Reading a minibinder's interface with a STAS domain

The target is a STAS domain-containing protein, or one domain of it: MERIPILRMGDFLLVTIQVDMHDRLAMTLQDDLTTRISKTGATGVLIDISALEIVDSFIGRMISNISAMSRVLDAQTVIVGMQPAVAITLVELGLTLPGVKTALDVEKGMQMLRVIGGGSVVPPESDGDDDRQEY

The starting binder has 92 residues: GDEEKKEQLISILEIAYAAIKKEKEKKGDYFENEGLEEKKEEFEELIDDILDRVEDKLEDLEDVDPEDARDFVVDNFKAIVDEYEEKTAAIQ

A model of the two together, with the target as the first chain:
Amino acid sequence: MERIPILRMGDFLLVTIQVDMHDRLAMTLQDDLTTRISKTGATGVLIDISALEIVDSFIGRMISNISAMSRVLDAQTVIVGMQPAVAITLVELGLTLPGVKTALDVEKGMQMLRVIGGGSVVPPESDGDDDRQEY
Amino acid sequence: GDEEKKEQLISILEIAYAAIKKEKEKKGDYFENEGLEEKKEEFEELIDDILDRVEDKLEDLEDVDPEDARDFVVDNFKAIVDEYEEKTAAIQ
């Protein structure tokens, strides 16, 4: 059956949400994530939604379910790649994602997860470069 | 609580702001590499106006009561984002 790939990124797992998500695929992803977090001891899950130009309550509920399951297994969830229109739609739908962090992209999301898990200080200062971003 | 939800809304909108800013850099670089300086200037002026308006509304949101934050975001940001998408698609 169709499966969403789960990529290992050090101590974190990365999944990319597809435009054609449906119930069976989402349930399989949740089961696969549960298994992979348990087997690898991953401390963070990055959910990349950059492929989504339109979101609905189904996608929001799926992310919430993944986040809740991951927290039970002591893994933090970060959403990355949120397009501006998707951000507004999530607000319109009244979806709140308790315990879910957001970051601009995978690189920023991994930085956020390292800080949460490692207790590291803010990234080193950059001279003459002002593209520093808040989490 | 409502305060935690407002904090999440602010974070989501800051991500939207950062995404627009990243697109400004990417598309601006494209125009520069193609030697389309007038299009680059037109595009960057448009995006700077959008970013200023998003930033102004983010500042206003800080003072909005948490129970009203969701409606404030819908009422004040949706049109700005729609304008962003419409106007950036018009610049070739």
């Amino acid at each position: 059956m169709e499966r969403i790939p789960i990529l290992r990124m050090g101590d974190f797992l990365l999944v990319t949400i597809q435009v054609d998500m449906h119930d069976r695929l989402a349930m399989t992803l949740q089961d696969d994530l549960t298994t992979r977090i348990s087997k690898t001891g991953a401390t963070g899950v990055l959910i990349d939604i950059s492929a989504l130009e339109i979101v609905d309550s189904f996608i929001g509920r799926m992310i919430s379910n993944i986040s809740a399951m991951s927290r039970v297994l002591d893994a933090q969830t970060v959403i990355v790649g949120m397009q501006p229109a998707v951000a507004i739609t999530l607000v319109e739908l009244g979806l709140t994602l308790p315990g879910v962090k957001t970051a601009l992209d995978v690189e920023k999301g991994m930085q956020m997860l390292r800080v949460i898990g490692g207790g590291s200080v803010v990234p080193p200062e950059s001279d003459g470069d002002d593209d520093r971003q808040e989490y | 609580g409502d305060e935690e939800k407002k904090e999440q809304l602010i974070s989501i909108l800051e991500i939207a702001y950062a995404a627009i800013k990243k697109e400004k850099e990417k598309k601006g670089d494209y125009f520069e590499n193609e030697g389309l300086e007038e299009k680059k200037e037109e595009f960057e002026e448009l995006i700077d106006d959008i970013l200023d308006r998003v930033e102004d509304k983010l500042e206003d949101l800080e003072d909005v009561d948490p129970e009203d934050a969701r409606d404030f975001v819908v009422d004040n940001f949706k049109a700005i984002v729609d304008e962003y998408e419409e106007k950036t698609a018009a610049i070739q």

The target's site comprises a helix spanning Pro84 to Leu93, neighbouring loops, and a short strand at Thr102 and Ala103. The binder meets it with its first and third helices. Every structure and binding effect here is computed rather than measured. Each trial makes replacements in the binder and is compared with the reference, the best design so far.

In trial 1, binder Leu9 rests on target Val91, Ile15 on the target's Thr102 to Leu104, and Ala19 on its Pro84. In which direction does L9K+I15F+A19H shift predicted affinity? Steeply downward. Lys9 keeps its partner, Phe15 trades target Leu104 for Met82, and His19 adds target Gln83, while the binder's Ser11 and Arg70 lose hydrogen bonds. Charge and bulk may fit this largely nonpolar surface poorly, though no single replacement can be blamed.

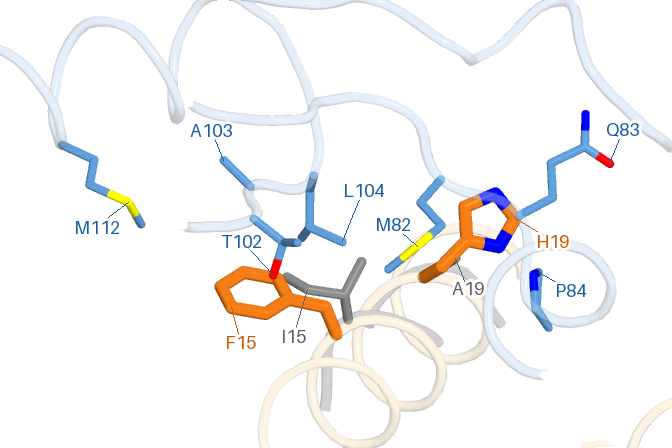
I15F+A19H near target Met82, Pro84 and Leu104, with old side chains gray, new ones orange and target residues blue. Only one of the repeated predictions is pictured each time, with dashes for its possible hydrogen bonds; a bond that most other predictions lack is treated as absent in the text.

Trial 2 concerns binder Ala18, which lies against target Leu104. Is the A18V variant predicted to bind more tightly than the reference? No, binding is weaker. Valine still meets Leu104, so lost contact is not the explanation. Its branched side chain may crowd a close approach, and it suits a helix less well than alanine.

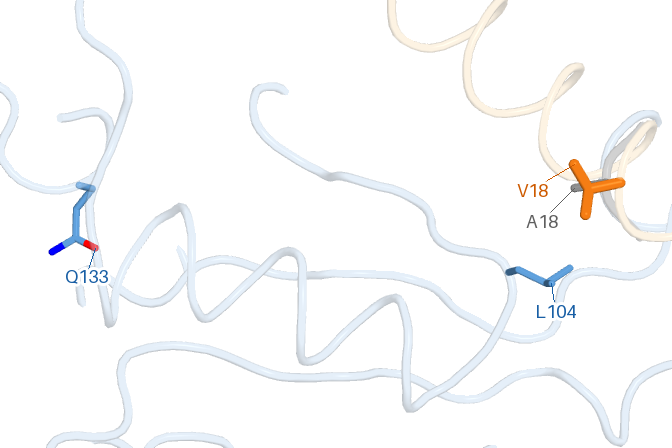
A18V with target Leu104 and Gln133.

In trial 3, binder Ala16 touches target Pro84, Val73 touches target Val91, and Glu85 grazes target Ala85. What is the computed consequence of A16K+V73T+E85S? Greatly reduced binding, with no reliable placement on the target. Putting polar groups at nonpolar contacts is a plausible cause.

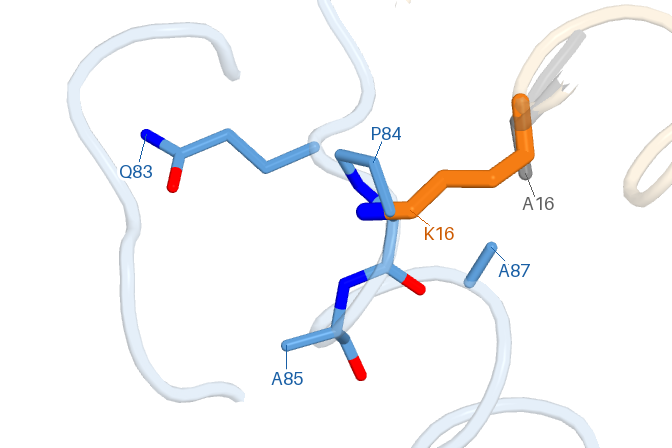
A16K, laid onto the earlier pose, near target Pro84 and Ala87.

For trial 4, binder Leu13 skims target Ile88, Ile15 covers the target's strand and Leu104, and Val74 meets its Glu92. Does L13Y+I15F+V74I tend to improve or spoil modelled binding? It spoils it badly, leaving the binding geometry uncertain. Every replacement adds volume, which may hold the surfaces apart. Phe15 has now featured in two large losses, though never alone.

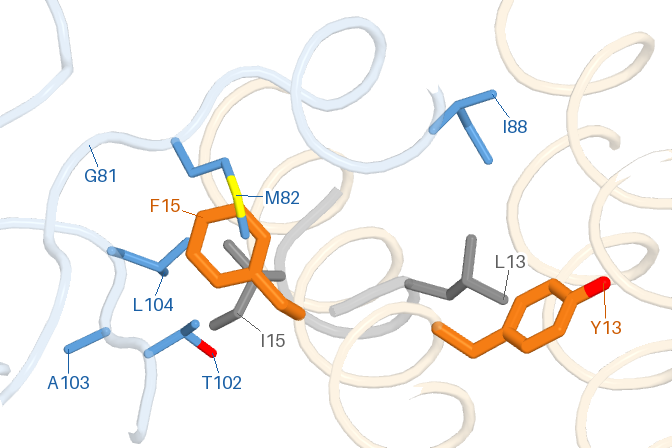
L13Y+I15F near target Ile88, Thr102 and Leu104.

Trial 5 returns to binder Glu85, at the fringe of target Ala85. Which way does E85D move predicted affinity? Neither way, and the reference stays. Aspartate keeps the charge and the glancing contact, so length seems to matter little here.

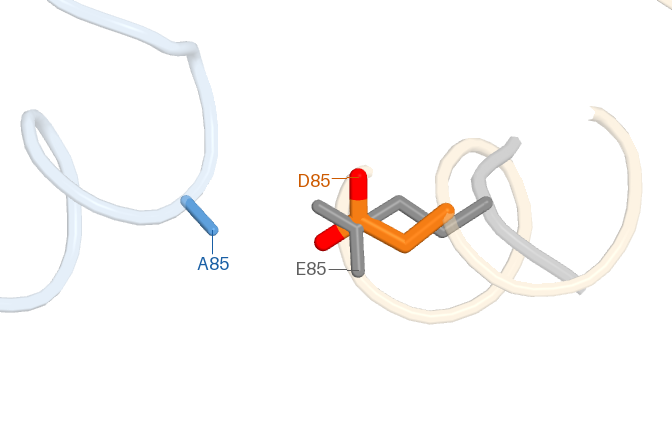
E85D beside target Ala85.

In trial 6, binder Gln8 lies along target Leu97 and hydrogen-bonds to its backbone, Ile12 meets target Ala87, and Val81 sits against the target's Pro84, Ala85 and Ile88. Should Q8Y+I12G+V81F bind more tightly? No, predicted binding is far weaker, and no dependable complex emerges. Glycine removes a nonpolar side chain and can loosen a helix, while the new rings demand room. Any of these could contribute.

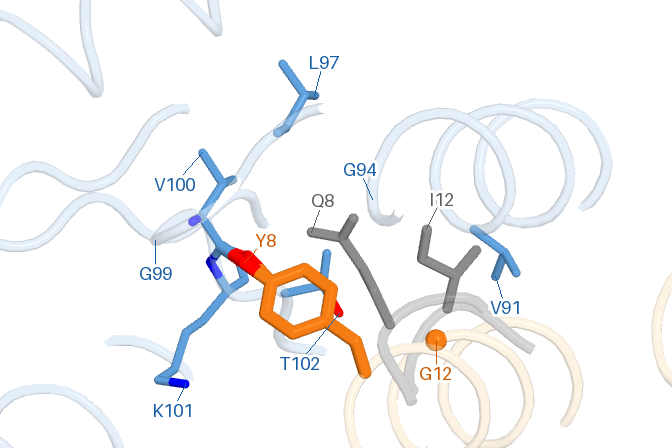
Q8Y+I12G near target Val91, Leu97 and Thr102.

Trial 7 takes binder Lys78, which leans on target Ile88 and forms a salt bridge with target Glu92. What does K78R mean for predicted binding? It is essentially unaltered, so lysine stays. Arginine preserves the Ile88 contact and the bridge, and adds a hydrogen bond to target Thr89. Either long, positive side chain appears to serve.

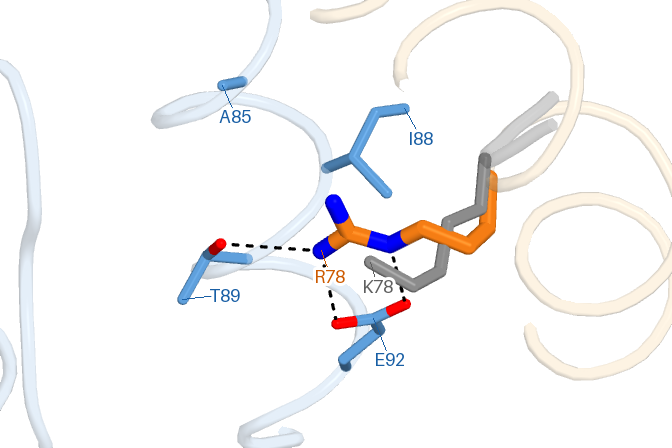
K78R with target Ile88, Thr89 and Glu92.

In trial 8, binder Lys5 rests against target Thr96. Does K5E help or harm modelled binding? It helps, and this variant becomes the reference. Glu5 only brushes Thr96, binder Glu85 settles against target Ala85, and binder Arg70 loses its hydrogen bond to the backbone of target Glu92. These contacts do not explain the gain. One possibility is that a negative charge stabilises the helix's amino-terminal end.

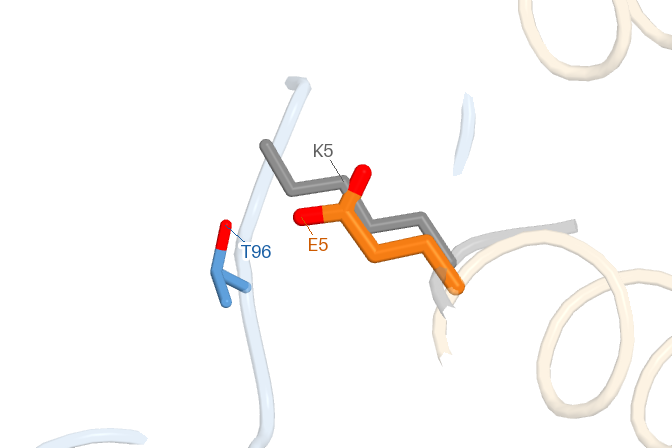
K5E beside target Thr96.

Trial 9 moves to Glu59 in the binder's second helix, which has no lasting contact with the target. In which direction does E59D shift predicted affinity? In neither, so it is not adopted here. Aspartate also stays clear of the target and carries the same charge.

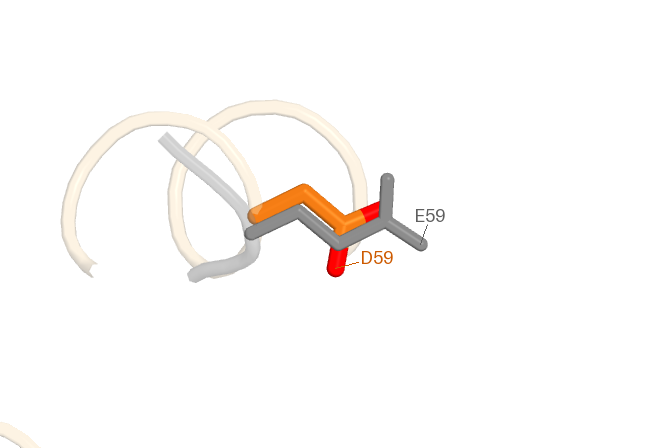
E59D, with no target residue close enough to draw.

In trial 10, binder Glu5 brushes target Thr96, Gln8 hydrogen-bonds to the backbone of target Leu97 and Val100, and Glu85 touches target Ala85. Is E5L+Q8N+E85P expected to bind more tightly? No, much more weakly, with no trustworthy pose. Proline may disrupt the third helix, asparagine shortens the reach to the target's loop, and the earlier gain from Glu5 may be undone.

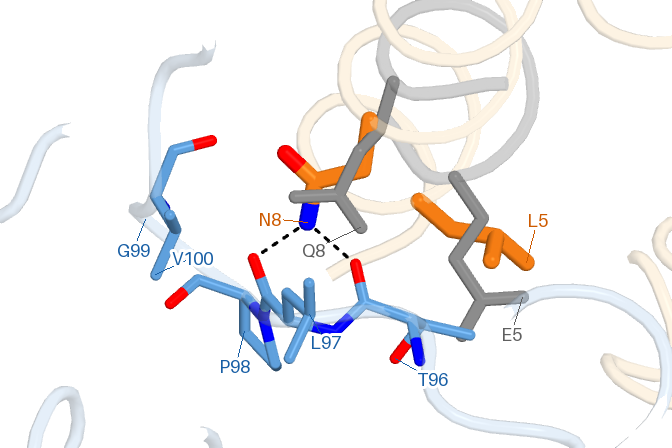
E5L+Q8N near target Thr96, Leu97 and Val100.

For trial 11, binder Glu4 grazes target Gly99, Ile20 touches target Pro84, and Arg70 lies on target Gly94 while hydrogen-bonding to the backbone of target Val91. What follows from E4V+I20V+R70S? Sharply reduced predicted binding. Val4 has no steady partner, Val20 and Ser70 only just reach Pro84 and Val91 respectively, and binder Ala19 comes off Pro84. Shorter side chains probably loosen the hold on both ends of the target's helix.

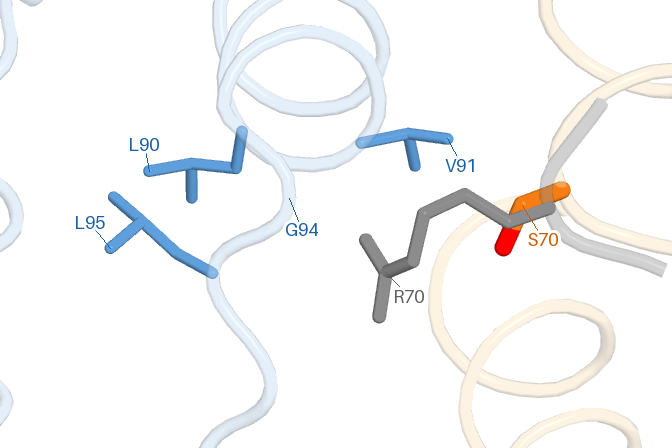
R70S near target Val91 and Gly94.

In trial 12, binder Ala19 meets target Pro84, while Arg70 and Val73 both engage target Val91. Does A19T+R70L+V73E improve or spoil computed binding? It spoils it severely, and the binder's position becomes uncertain. Glutamate beside a nonpolar valine may be costly, leucine cannot make arginine's hydrogen bond, and threonine may crowd Pro84.

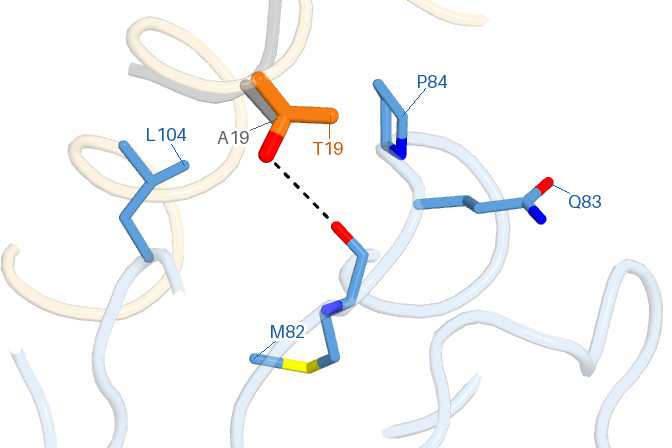
A19T near target Gln83 and Pro84.

Trial 13 involves binder Ile20, against target Pro84, along with Glu4 and Phe77, which skim target Gly99 and Ile88 respectively. Where does E4D+I20H+F77S take predicted affinity? Far downward, without a credible docked arrangement. Histidine makes a nonpolar contact more polar, and losing phenylalanine could weaken the binder's own core.

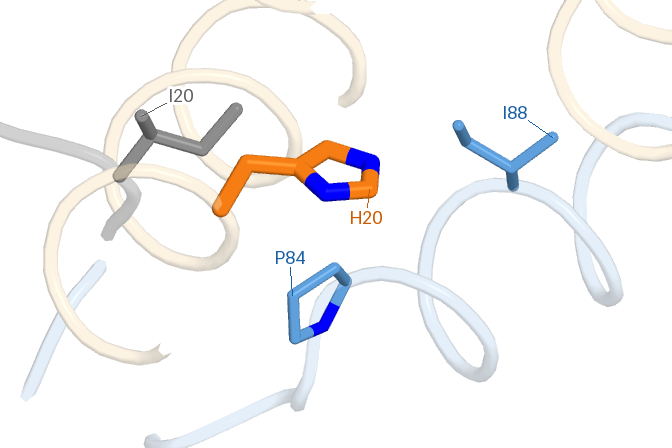
I20H with target Pro84 and Ile88.

In trial 14, binder Lys22 forms a salt bridge with target Asp105. Is K22Y predicted to bind more tightly? No, binding is weaker. Tyrosine lies against the target's Gly81 to Gln83 and Leu104, the pose shifts, and binder Gln8 loses its hold on the target's loop. The fresh contacts apparently cannot repay the lost charge pair and the displacement.

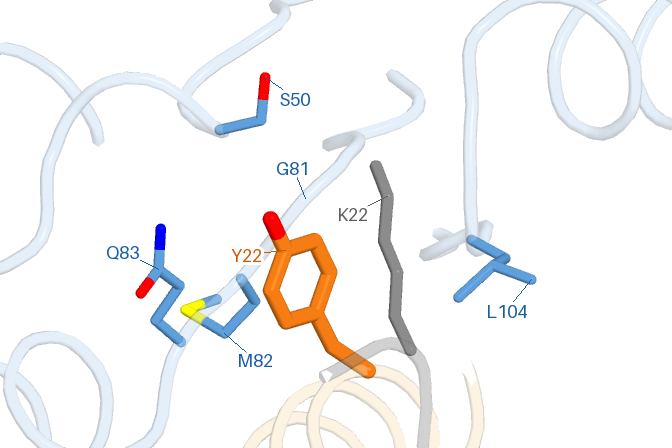
K22Y near target Gly81, Met82 and Leu104, with the old binder laid onto the new pose.

For trial 15, binder Gln8 touches target Leu97 and hydrogen-bonds to that loop's backbone, Leu9 meets target Val91, and Glu59 is away from the interface. What is the computed consequence of Q8L+L9I+E59D? Enhanced binding, so all three replacements enter the reference. Leu8 keeps the Leu97 contact without the hydrogen bonds, and Ile9 stays on Val91. Binder Ile12 gains target Met82 and Val91, and Ile15 also gains Met82, although binder Arg70 loses its hydrogen bond to Val91. A closer nonpolar fit is the likely reason. Since E59D was neutral alone, the credit probably lies with position 8, position 9 or both.

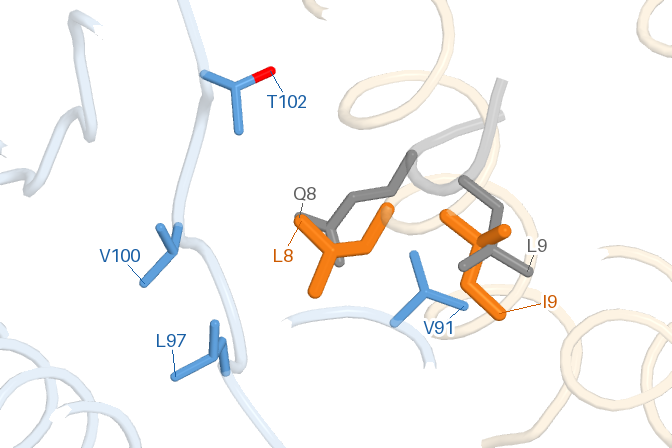
Q8L+L9I with target Val91 and Leu97.

Trial 16 revisits binder Lys22, still paired with target Asp105. Does K22Y help or harm predicted binding in this reference? It harms it greatly. Tyrosine now meets only target Gly81, binder Ile15 and Ala18 leave target Leu104, and binder Ser11 loses its hydrogen bond to target Thr102. Together with trial 14, this suggests that lysine helps anchor the first helix in a way the ring cannot.

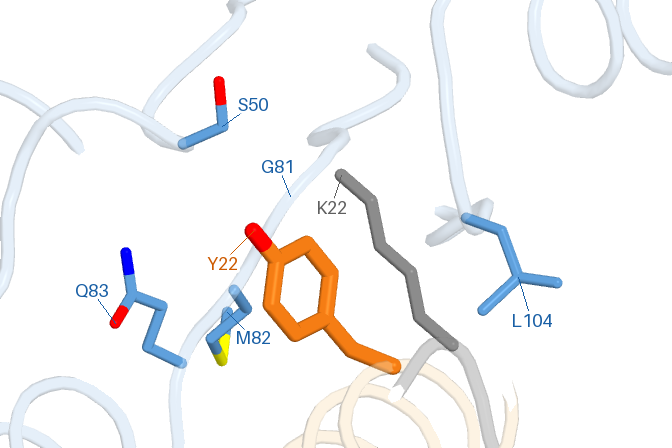
K22Y near target Gly81, Gln83 and Leu104, with the old binder laid onto the new pose.

In trial 17, binder Glu14 has no persistent partner on the target. Which way does E14A shift predicted affinity? Downward. Alanine grazes target Tyr135, and binder Ile15 loses target Met82. The contacts say little about why, though a longer-range effect of the missing charge is possible.

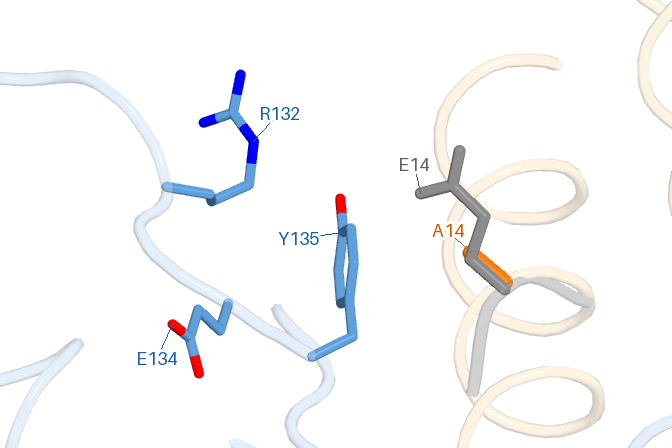
E14A near target Arg132, Glu134 and Tyr135.

For trial 18, binder Tyr17 and Lys21 make no regular target contact, while Arg70 stretches across target Val91, Glu92 and Gly94. Should Y17D+K21A+R70L bind more tightly? No, predicted binding is far weaker. Leu70 keeps only Val91, and the other two positions remain out of contact. Losing arginine's reach and its charge near Glu92 is a plausible cause, but effects within the binder cannot be excluded.

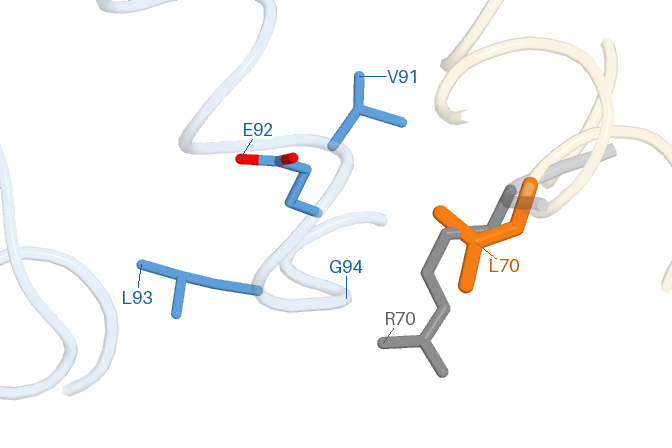
R70L near target Val91, Glu92 and Gly94.

In trial 19, binder Val81 nestles against target Pro84, Ala85 and Ile88. What does V81F do to modelled binding? It reduces it greatly. Phenylalanine retains Pro84 and Ile88 but loses Ala85, and binder Ile15 comes off target Met82. The ring is probably too large for this spot, which may also have contributed to the loss in trial 6.

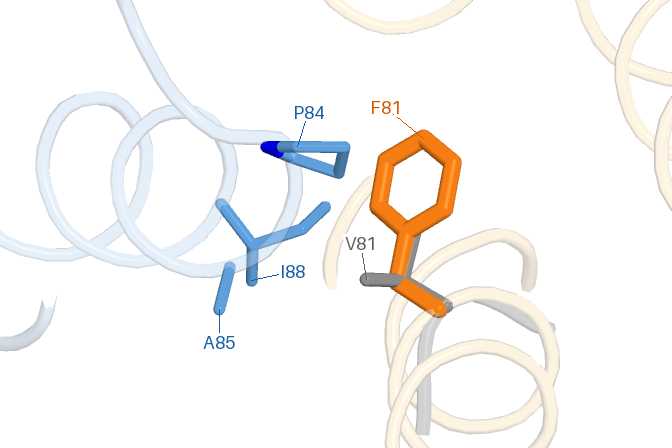
V81F with target Pro84, Ala85 and Ile88.

The best design comes from trial 15 and carries K5E+Q8L+L9I+E59D. It is predicted to bind far better than the starting binder, through a confidently modelled interface. Its sequence is: GDEEEKELIISILEIAYAAIKKEKEKKGDYFENEGLEEKKEEFEELIDDILDRVEDKLDDLEDVDPEDARDFVVDNFKAIVDEYEEKTAAIQ

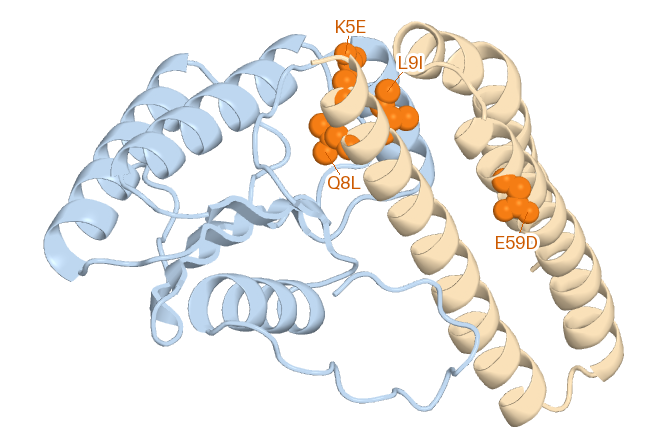
The final complex, with the target pale blue, the binder pale orange and side chains that differ from the start as orange spheres.

For this target, the predictions favor a closely fitted nonpolar face. On the binder's first helix, Leu8, Ile9, Ile12 and Ile15 cover the target's Leu97, Val91, Met82 and Leu104, while Ala16, Ala19 and Ile20 gather around target Pro84. On the third helix, Val73 meets target Val91 and Val81 fits against target Pro84 to Ile88. Small side chains are preferred at binder positions 18 and 81, where alanine beats valine and valine beats phenylalanine.

Around that face, the favored pattern is Lys22 for target Asp105, lysine or arginine at binder position 78 for target Glu92, and glutamate at binder positions 5 and 14. Binder Ser11, hydrogen-bonded to target Thr102, and Arg70 also look worth keeping, although neither is tested alone. Binder positions 59 and 85 accept either acidic residue. The predictions argue against rings at binder positions 22 and 81 and, less certainly because such replacements come in groups, against a ring at 15, charges in the nonpolar face, and glycine or proline within the contacting helices.